Designing a nanobody against a RecO N-terminal domain protein

The target is a DNA replication/recombination mediator RecO N-terminal domain-containing protein from the Parcubacteria group.

Target sequence: MAHHIYHTHGLILGSVATRESNKYYRIFTEELGLVGATAQAVRKLSSKLRYTLQDFSWINVDLVHGREVWRITSAIAEEKDSVHQGGIFSENRVLLARVCALVARLVHGEEQNKILFKELSDITEFLRSEIVPSFLHSSFETLATMRVLSHLGYDNFELYKDFVQNREWSQDTLISFENVRLLALRDVNNVLRETHL

Starting nanobody, numbered sequentially: EVQLVESGGGTVQPGGSLRLSCEVSGTNFIIIAMGWDRQAPGKQRELVATILSSGLALYADSVKGRFAISRDKDKNTVYLEMNNLKPEDTAVYYCDVLVWSRSRNSYETSWGQGTQVTVSS

The two are predicted to dock like this:
């Protein structure tokens, strides 16, 4: 039976070690949505994929659809990621990991979502271009969650539409958002607690 | 490097409540997220709830509206308040933490040893 190879671009949202030096990855892809995929023997020191398939990194990946799960046949890091563990300022590193944790928990199904994919790309570019001071980290997390929830269709957060419908990322936007952060956090947590209404 | 101490498990009747706690200690890491997993006999481990440093809280569909996760920022302690417990909530509950390890320059997840929660009449 012929194997169709899918070439796509994606963000590794996380991974779990499995038996016999294998890993299972959750990859949010441009063309295929969120896919679960295995990489055989990737935990062995001789595996070249070991260094490319890092959690929270952007990759160009080749996938074959198996009987029950996708399989990774090749991967190459994006040029930006190959220089500095993701090309992100060290001060911002935890922020991308937190966004990945959010998306991995909120995305259900393997449906393509180009708007969310662009959001994750824009967030990553922001984190590569500007240092986010620690006092803005809570605003970043809250606003990112609101925008992700909006892109998934759970809530539009109408009281905050100037922040949510504006897709720009900047320190100025985060500073402005500080004025409403605590109220927004309460409202986001209410949505997260009661989703699937 | 990361140490996790869980407490608060036990046996309770259906409809009852329990409060789990987990103290996270150690040095040379930055906490990314804290939470709770559970594993029932014969089933895969599942994520129950996650909390970020901002206080954002995420829940599995099976526990929404019944469980509440919170943290004490000053003590690096995470809590899981479990209300209206059902027999299907019976499992070993594990505290988990995702960190950036400063010493290893890597992302790492650590789990506690687990605490048993049993819901039976």
């Amino acid at each position: 039976m012929a194997h169709h190879i899918y070439h796509t671009h994606g963000l590794i949202l996380g991974s779990v070690a499995t038996r016999e030096s294998n890993k299972y990855y959750r990859i949010f892809t441009e063309e295929l949505g969120l896919v679960g995929a295995t990489a055989q023997a990737v935990r062995k020191l001789s595996s070249k994929l070991r260094y490319t398939l890092q959690d929270f990194s952007w990759i160009n990946v080749d996938l074959v659809h198996g009987r029950e799960v996708w399989r990774i046949t090749s991967a190459i890091a994006e040029e930006k990621d190959s220089v500095h563990q993701g090309g992100i300022f060290s001060e911002n590193r935890v922020l991308l990991a937190r966004v990945c944790a959010l998306v991995a928990r909120l995305v259900h199904g393997e449906e393509q979502n180009k708007i969310l994919f662009k959001e994750l790309s824009d967030i990553t570019e922001f984190l590569r271009s500007e240092i986010v001071p620690s006092f803005l980290h809570s605003s970043f997390e809250t606003l990112a969650t609101m925008r992700v929830l909006s892109h998934l269709g759970y809530d539009n957060f109408e009281l905050y539409k100037d922040f949510v419908q504006n897709r720009e990322w900047s320190q100025d936007t985060l500073i402005s958002f500080e004025n409403v952060r605590l109220l927004a956090l309460r409202d986001v947590n209410n949505v997260l607690r009661e989703t699937h209404l | 490097e990361v140490q996790l101490v869980e407490s608060g498990g036990g046996t309770v009747q259906p409809g009852g409540s329990l409060r789990l706690s987990c103290e996270v200690s150690g040095t040379n890491f930055i906490i990314i997220a804290m939470g709770w997993d559970r594993q029932a006999p014969g089933k895969q481990r599942e994520l129950v709830a996650t909390i970020l440093s901002s206080g954002l809280a995420l829940y599995a569909d099976s526990v929404k509206g019944r469980f509440a996760i919170s943290r004490d920022k000053d003590k690096n302690t995470v809590y899981l308040e479990m209300n209206n417990l059902k027999p299907e909530d019976t499992a070993v509950y594990y505290c988990d933490v995702l960190v950036w390890s400063r010493s290893r320059n890597s992302y790492e997840t650590s789990w506690g040893q687990g605490t048993q929660v049993t819901v039976s009449s």

All structures and outcomes here are computed predictions, untested by experiment.

Step 1 combines I31→Q, L58→Y and Y107→Q, and likely loses heavily on binding against the starting design, our first incumbent. In the incumbent, I31 in CDR1 makes a backbone hydrogen bond to target R98, and L58 in CDR2 rests on target L102, L106 and L192. Y107 in CDR3 covers target F56, R93 and A97 and hydrogen-bonds to the R93 backbone. The variant has no reliable placement, and no single change can be blamed.

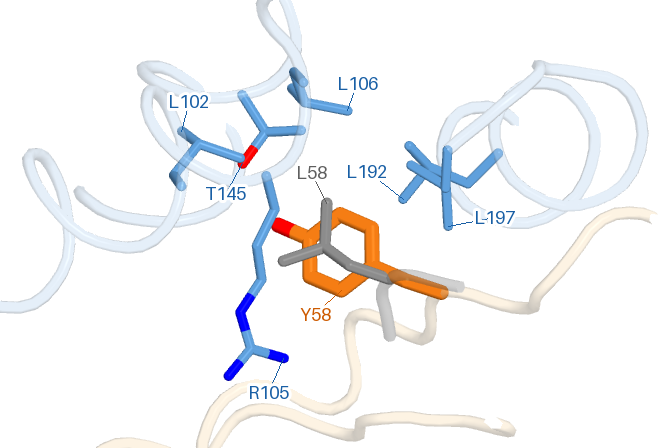
L58→Y near target L102, L106 and L192, with the old side chain gray, the new one orange and target residues blue. Throughout, dashed lines are the polar contacts of just the one model drawn; a bond that most other predictions lack is treated as absent in the text.

Step 2 is I32→P, predicted to be strongly destabilizing for binding. Binder I32 in CDR1 lies against target V94, A97 and R98, and its backbone hydrogen-bonds to R98. Proline restricts the backbone and lacks an amide hydrogen, which may explain why no convincing complex emerges.

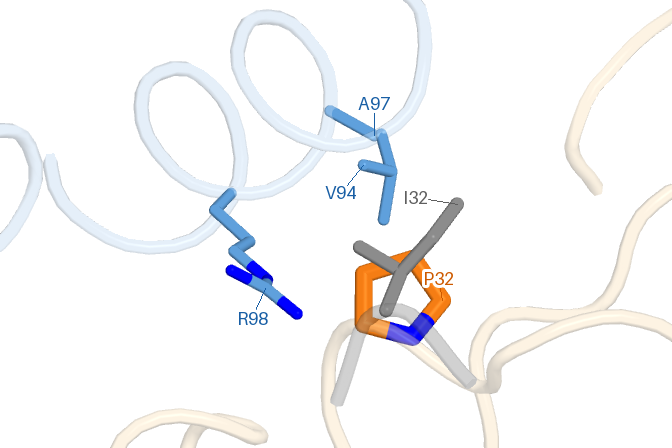
I32→P beside target V94, A97 and R98.

If we make I32→L, step 3, binding is probably badly compromised. Leucine is as large and hydrophobic as isoleucine but branches one carbon farther out. The binder again finds no dependable position, suggesting that shape matters on this stretch of target helix.

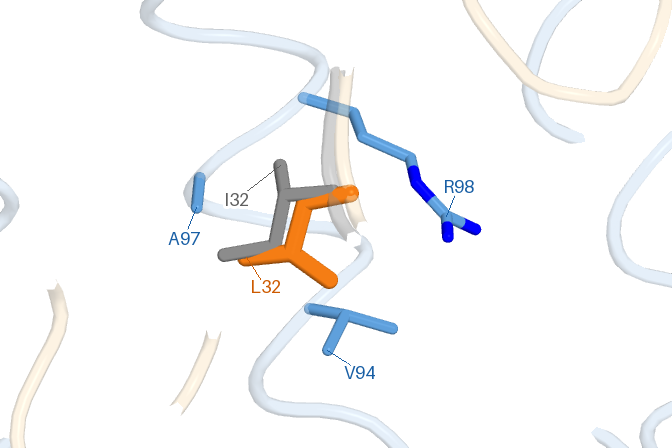
I32→L overlaid on the incumbent's pose, with target V94, A97 and R98.

Against the incumbent, step 4, S54→Y, likely loses by a wide margin. Binder S54 in CDR2 nestles against target S138 and E141, hydrogen-bonding to E141 through both backbone and side chain. A bulky ring probably cannot reproduce that close polar fit, and the modelled placement becomes uncertain.

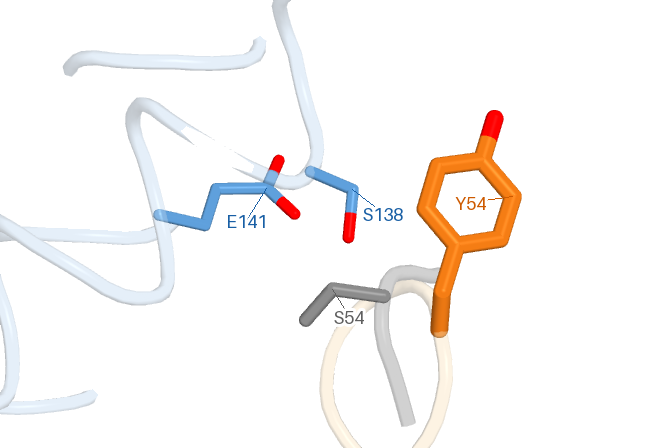
S54→Y beside target S138 and E141.

Step 5 is W100→D, and the predicted verdict is a large destabilization. Binder W100 in CDR3 leans on target R93. Aspartate keeps that contact and adds a salt bridge, but binder I32 loses its contact with target V94 and its backbone bond to R98. The charge pair apparently cannot make up for losing the broad ring and those CDR1 contacts.

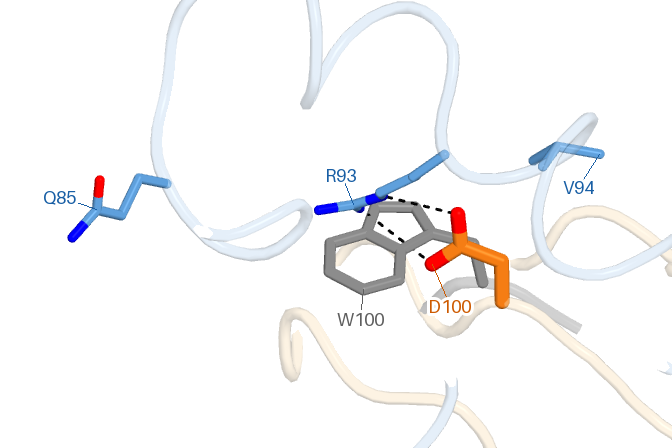
W100→D among target Q85, R93 and V94.

With I32→L, S54→N and N105→D together, step 6, binding would probably suffer greatly. The first two alter the contacts with target V94 to R98 and with E141, while binder N105 in CDR3 only grazes target Q85. No credible complex results. Since I32→L was already damaging alone, we learn little about its companions.

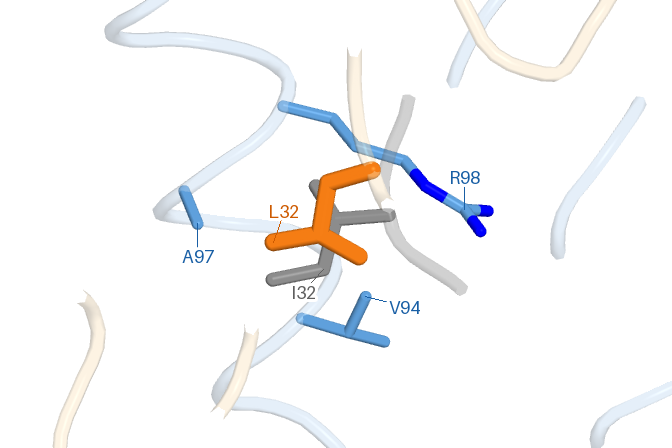
I32→L with target V94, A97 and R98.

Step 7, Y107→I, likely falls far behind the incumbent on binding. Isoleucine lacks both the flat ring that suits target F56, R93 and A97 and a hydroxyl to reach the R93 backbone. Either loss could explain why the binder no longer docks convincingly.

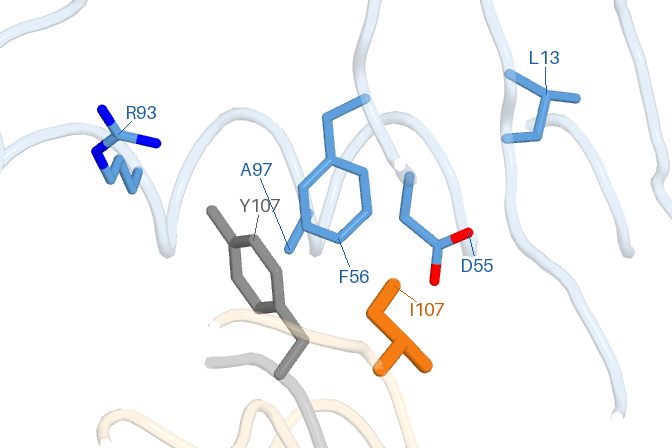
Y107→I near target F56, R93 and A97.

Step 8 tries S54→F, with a severely destabilizing prediction. Phenylalanine offers target E141 no side-chain hydrogen bond, and the model cannot place the variant reliably. Tyrosine has a hydroxyl and also fared badly, so bulk beside target S138 and E141 is a plausible shared problem.

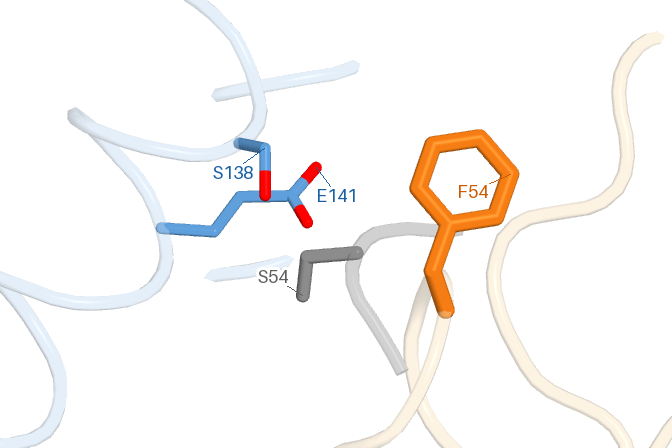
S54→F beside target S138 and E141.

If step 9, L98→T, is made, binding is expected to weaken sharply. Binder L98 in CDR3 only brushes target F56, so its contacts do not explain the loss of a dependable complex. The leucine may instead support the nanobody's own loop.

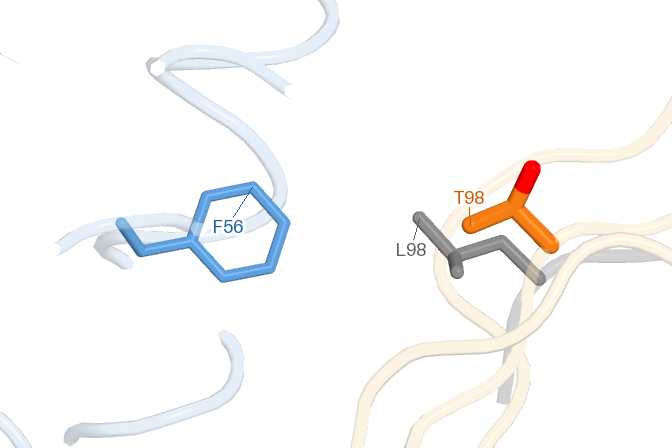
L98→T near target F56.

Step 10, I30→D, likely loses badly to the incumbent. Binder I30 in CDR1 makes a hydrophobic contact with target V94. Valine offers a carboxylate nothing to pair with, a plausible reason the variant has no trustworthy placement.

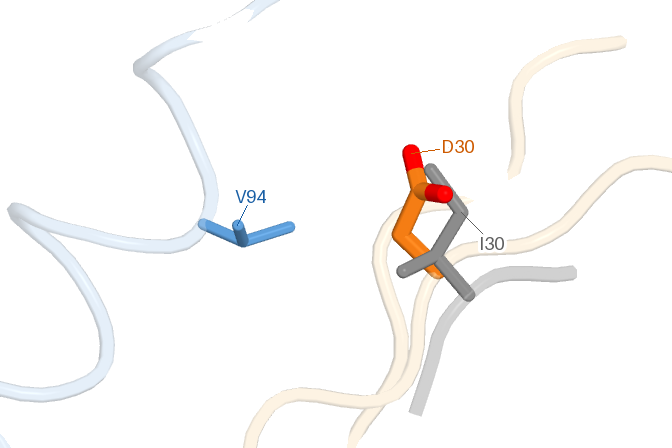
I30→D beside target V94.

Step 11 is L56→I, predicted to stabilize binding. Binder L56 in CDR2 contacts target E141, T145, L185 and V188, and isoleucine keeps the last three. It gains no partner, so the contacts alone do not explain the improvement, though branching nearer the backbone may fit this largely nonpolar patch better. This variant becomes the incumbent.

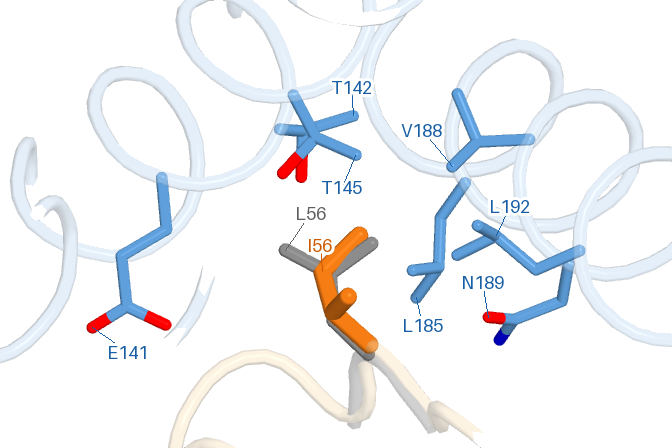
L56→I among target E141, T145, L185 and V188.

Making I32→L, S53→T and I56→V, step 12, would probably impair binding severely. Threonine adds a methyl where binder S53 in CDR2 hydrogen-bonds to target R98 and E141, and valine shortens the reach toward target T145, L185 and V188. No reliable complex appears, but I32→L could account for that by itself.

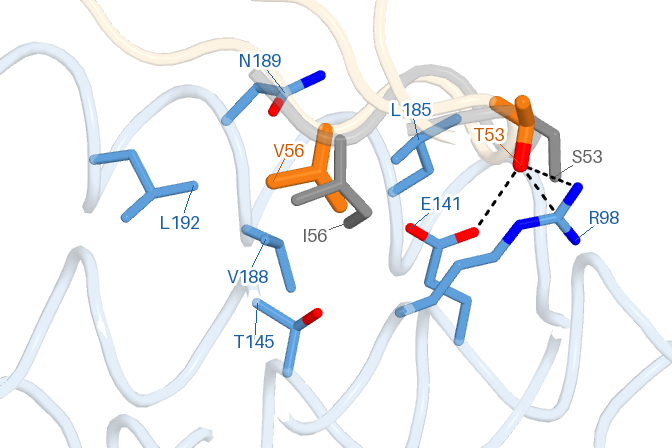
I56→V and S53→T, with target R98, E141, T145, L185 and V188.

Against the incumbent, step 13, with I30→K, I56→L and W100→Y, likely loses a great deal. It puts a charge beside target V94, undoes step 11 and shrinks the ring on target R93. The binder's position becomes uncertain. Leucine at 56 docked in the starting design, so suspicion falls more on the other two changes, without separating them.

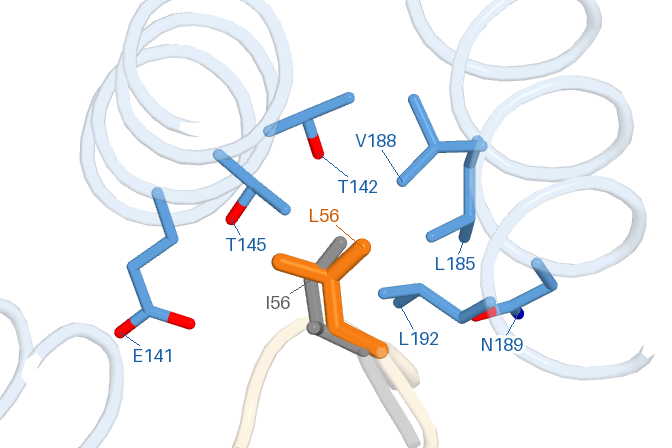
I56→L among target E141, T145, L185 and V188.

Step 14 is I32→D, computed to be highly destabilizing. Although target R98 is positive, aspartate would also face nonpolar V94 and A97, and it lacks isoleucine's branched hydrocarbon shape. That mismatch may be why no convincing complex forms.

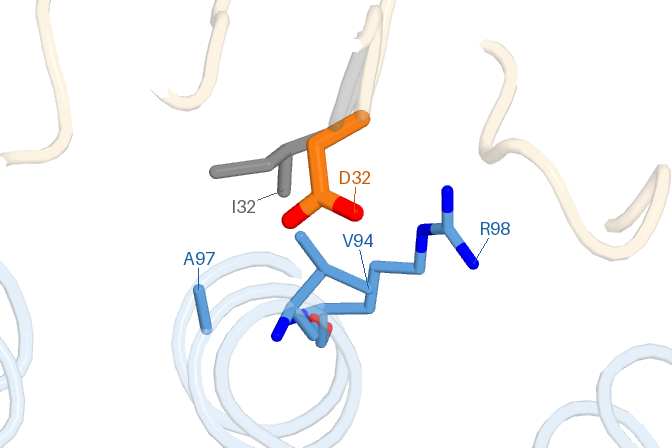
I32→D superimposed on the incumbent's pose, with target V94, A97 and R98.

If we combine I32→V, Y59→E and R102→S, step 15, binding is probably improved. Valine retains the contacts with target V94, A97 and R98, including the backbone bond. Like isoleucine, and unlike proline, leucine or aspartate, it branches at the beta carbon, which may be what this position needs.

In CDR2, binder E59 gives up the tyrosine's contact with target R193, while framework K64 now lies against R193 and hydrogen-bonds to the target's L192 backbone. Binder T50 in CDR2 also regains packing against target R105. Binder position 102 in CDR3 has no lasting target contact before or after. We cannot credit any one change, and all three pass into the new incumbent.

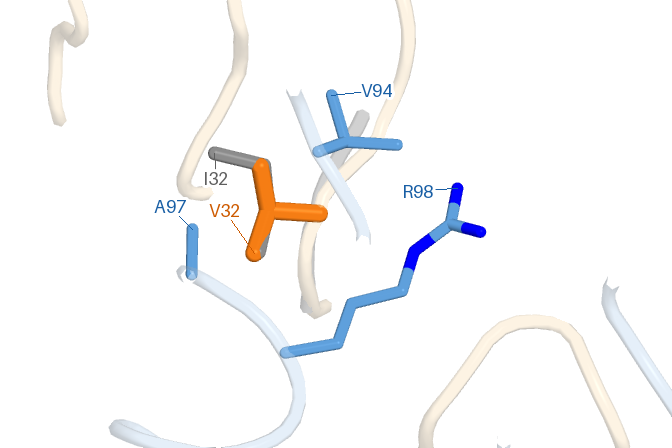
I32→V beside target V94, A97 and R98.

Step 16, with L52→I, A57→I and W100→Y, likely loses to the incumbent by a long way. In CDR2, position 52 goes from skimming target R98 and E141 to resting on R98 and L102, and position 57 keeps its backbone bond to target N189. Binder Y100 trades packing on target R93 for a hydrogen bond.

Elsewhere, binder V32 loses target V94, framework L47 loses target R105, and binder K64 shifts its bond from the target's L192 backbone to that of R193. As in step 5, new local contacts seem outweighed by losses elsewhere, though here the responsible change is unknown.

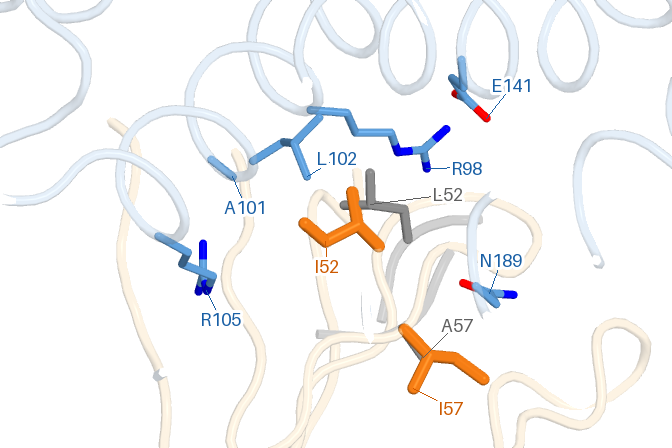
L52→I and A57→I, with target R98, L102, E141 and N189.

Step 17 is S54→D, and the predicted verdict is strongly destabilizing. It sets a carboxylate against target E141, where serine donated a hydrogen bond, and no dependable complex remains. Charge repulsion is a reasonable inference. Taken with the aromatic variants, it suggests that this spot prefers a small, neutral donor.

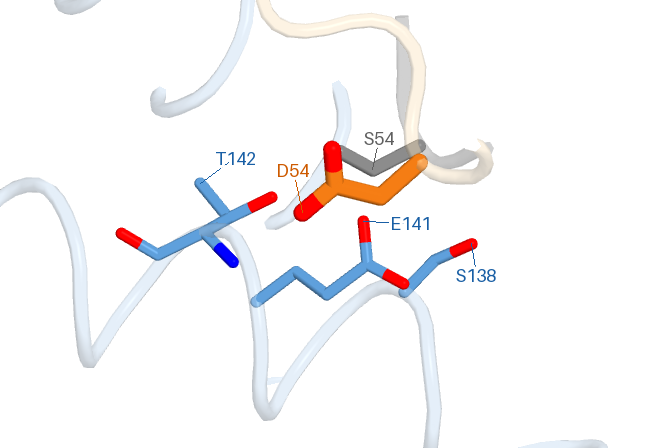
S54→D laid over the incumbent's pose, with target S138, E141 and T142.

The best design overall comes from step 15 and carries I32→V, L56→I, Y59→E and R102→S. It is predicted to bind far better than the start, with a confidently modelled interface.

Final sequence: EVQLVESGGGTVQPGGSLRLSCEVSGTNFIIVAMGWDRQAPGKQRELVATILSSGIALEADSVKGRFAISRDKDKNTVYLEMNNLKPEDTAVYYCDVLVWSSSRNSYETSWGQGTQVTVSS

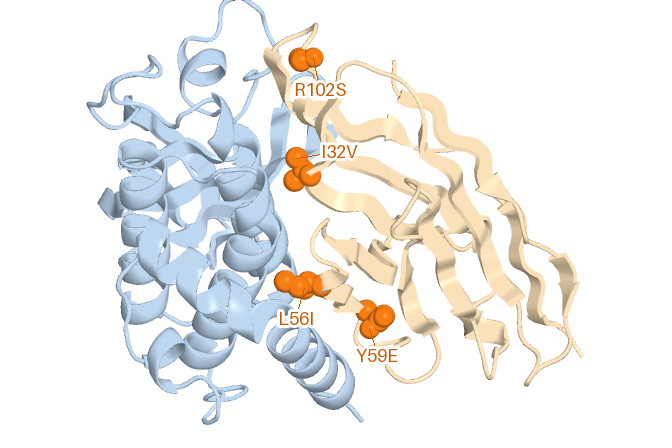
The final complex, with the target pale blue, the binder pale orange and side chains that differ from the start as orange spheres.

For this mostly helical target site, the predictions favor hydrophobic CDR1 side chains against target V94 and A97: isoleucine at binder position 30, and valine or isoleucine at 32. In CDR2 they favor serine at 54 to hydrogen-bond with target E141, and isoleucine at 56, which in the final model rests on target E141 and T145. In CDR3 they favor tryptophan at 100 against target R93, tyrosine at 107 against target F56 and A97, and leucine at 98.

The best model also keeps binder S53 bonded to target R98, binder T50 to target R105, and the backbone of binder positions 55 and 57 to target N189. Binder L58 covers target L102, L106 and L192, and binder K64 reaches target L192 and R193. None of these was tested in isolation.

The predictions argue against aspartate at binder positions 30, 32, 54 and 100, proline or leucine at 32, and aromatic bulk at 54. Even near the target's arginines, they favor preserving close packing over trading it for a salt bridge.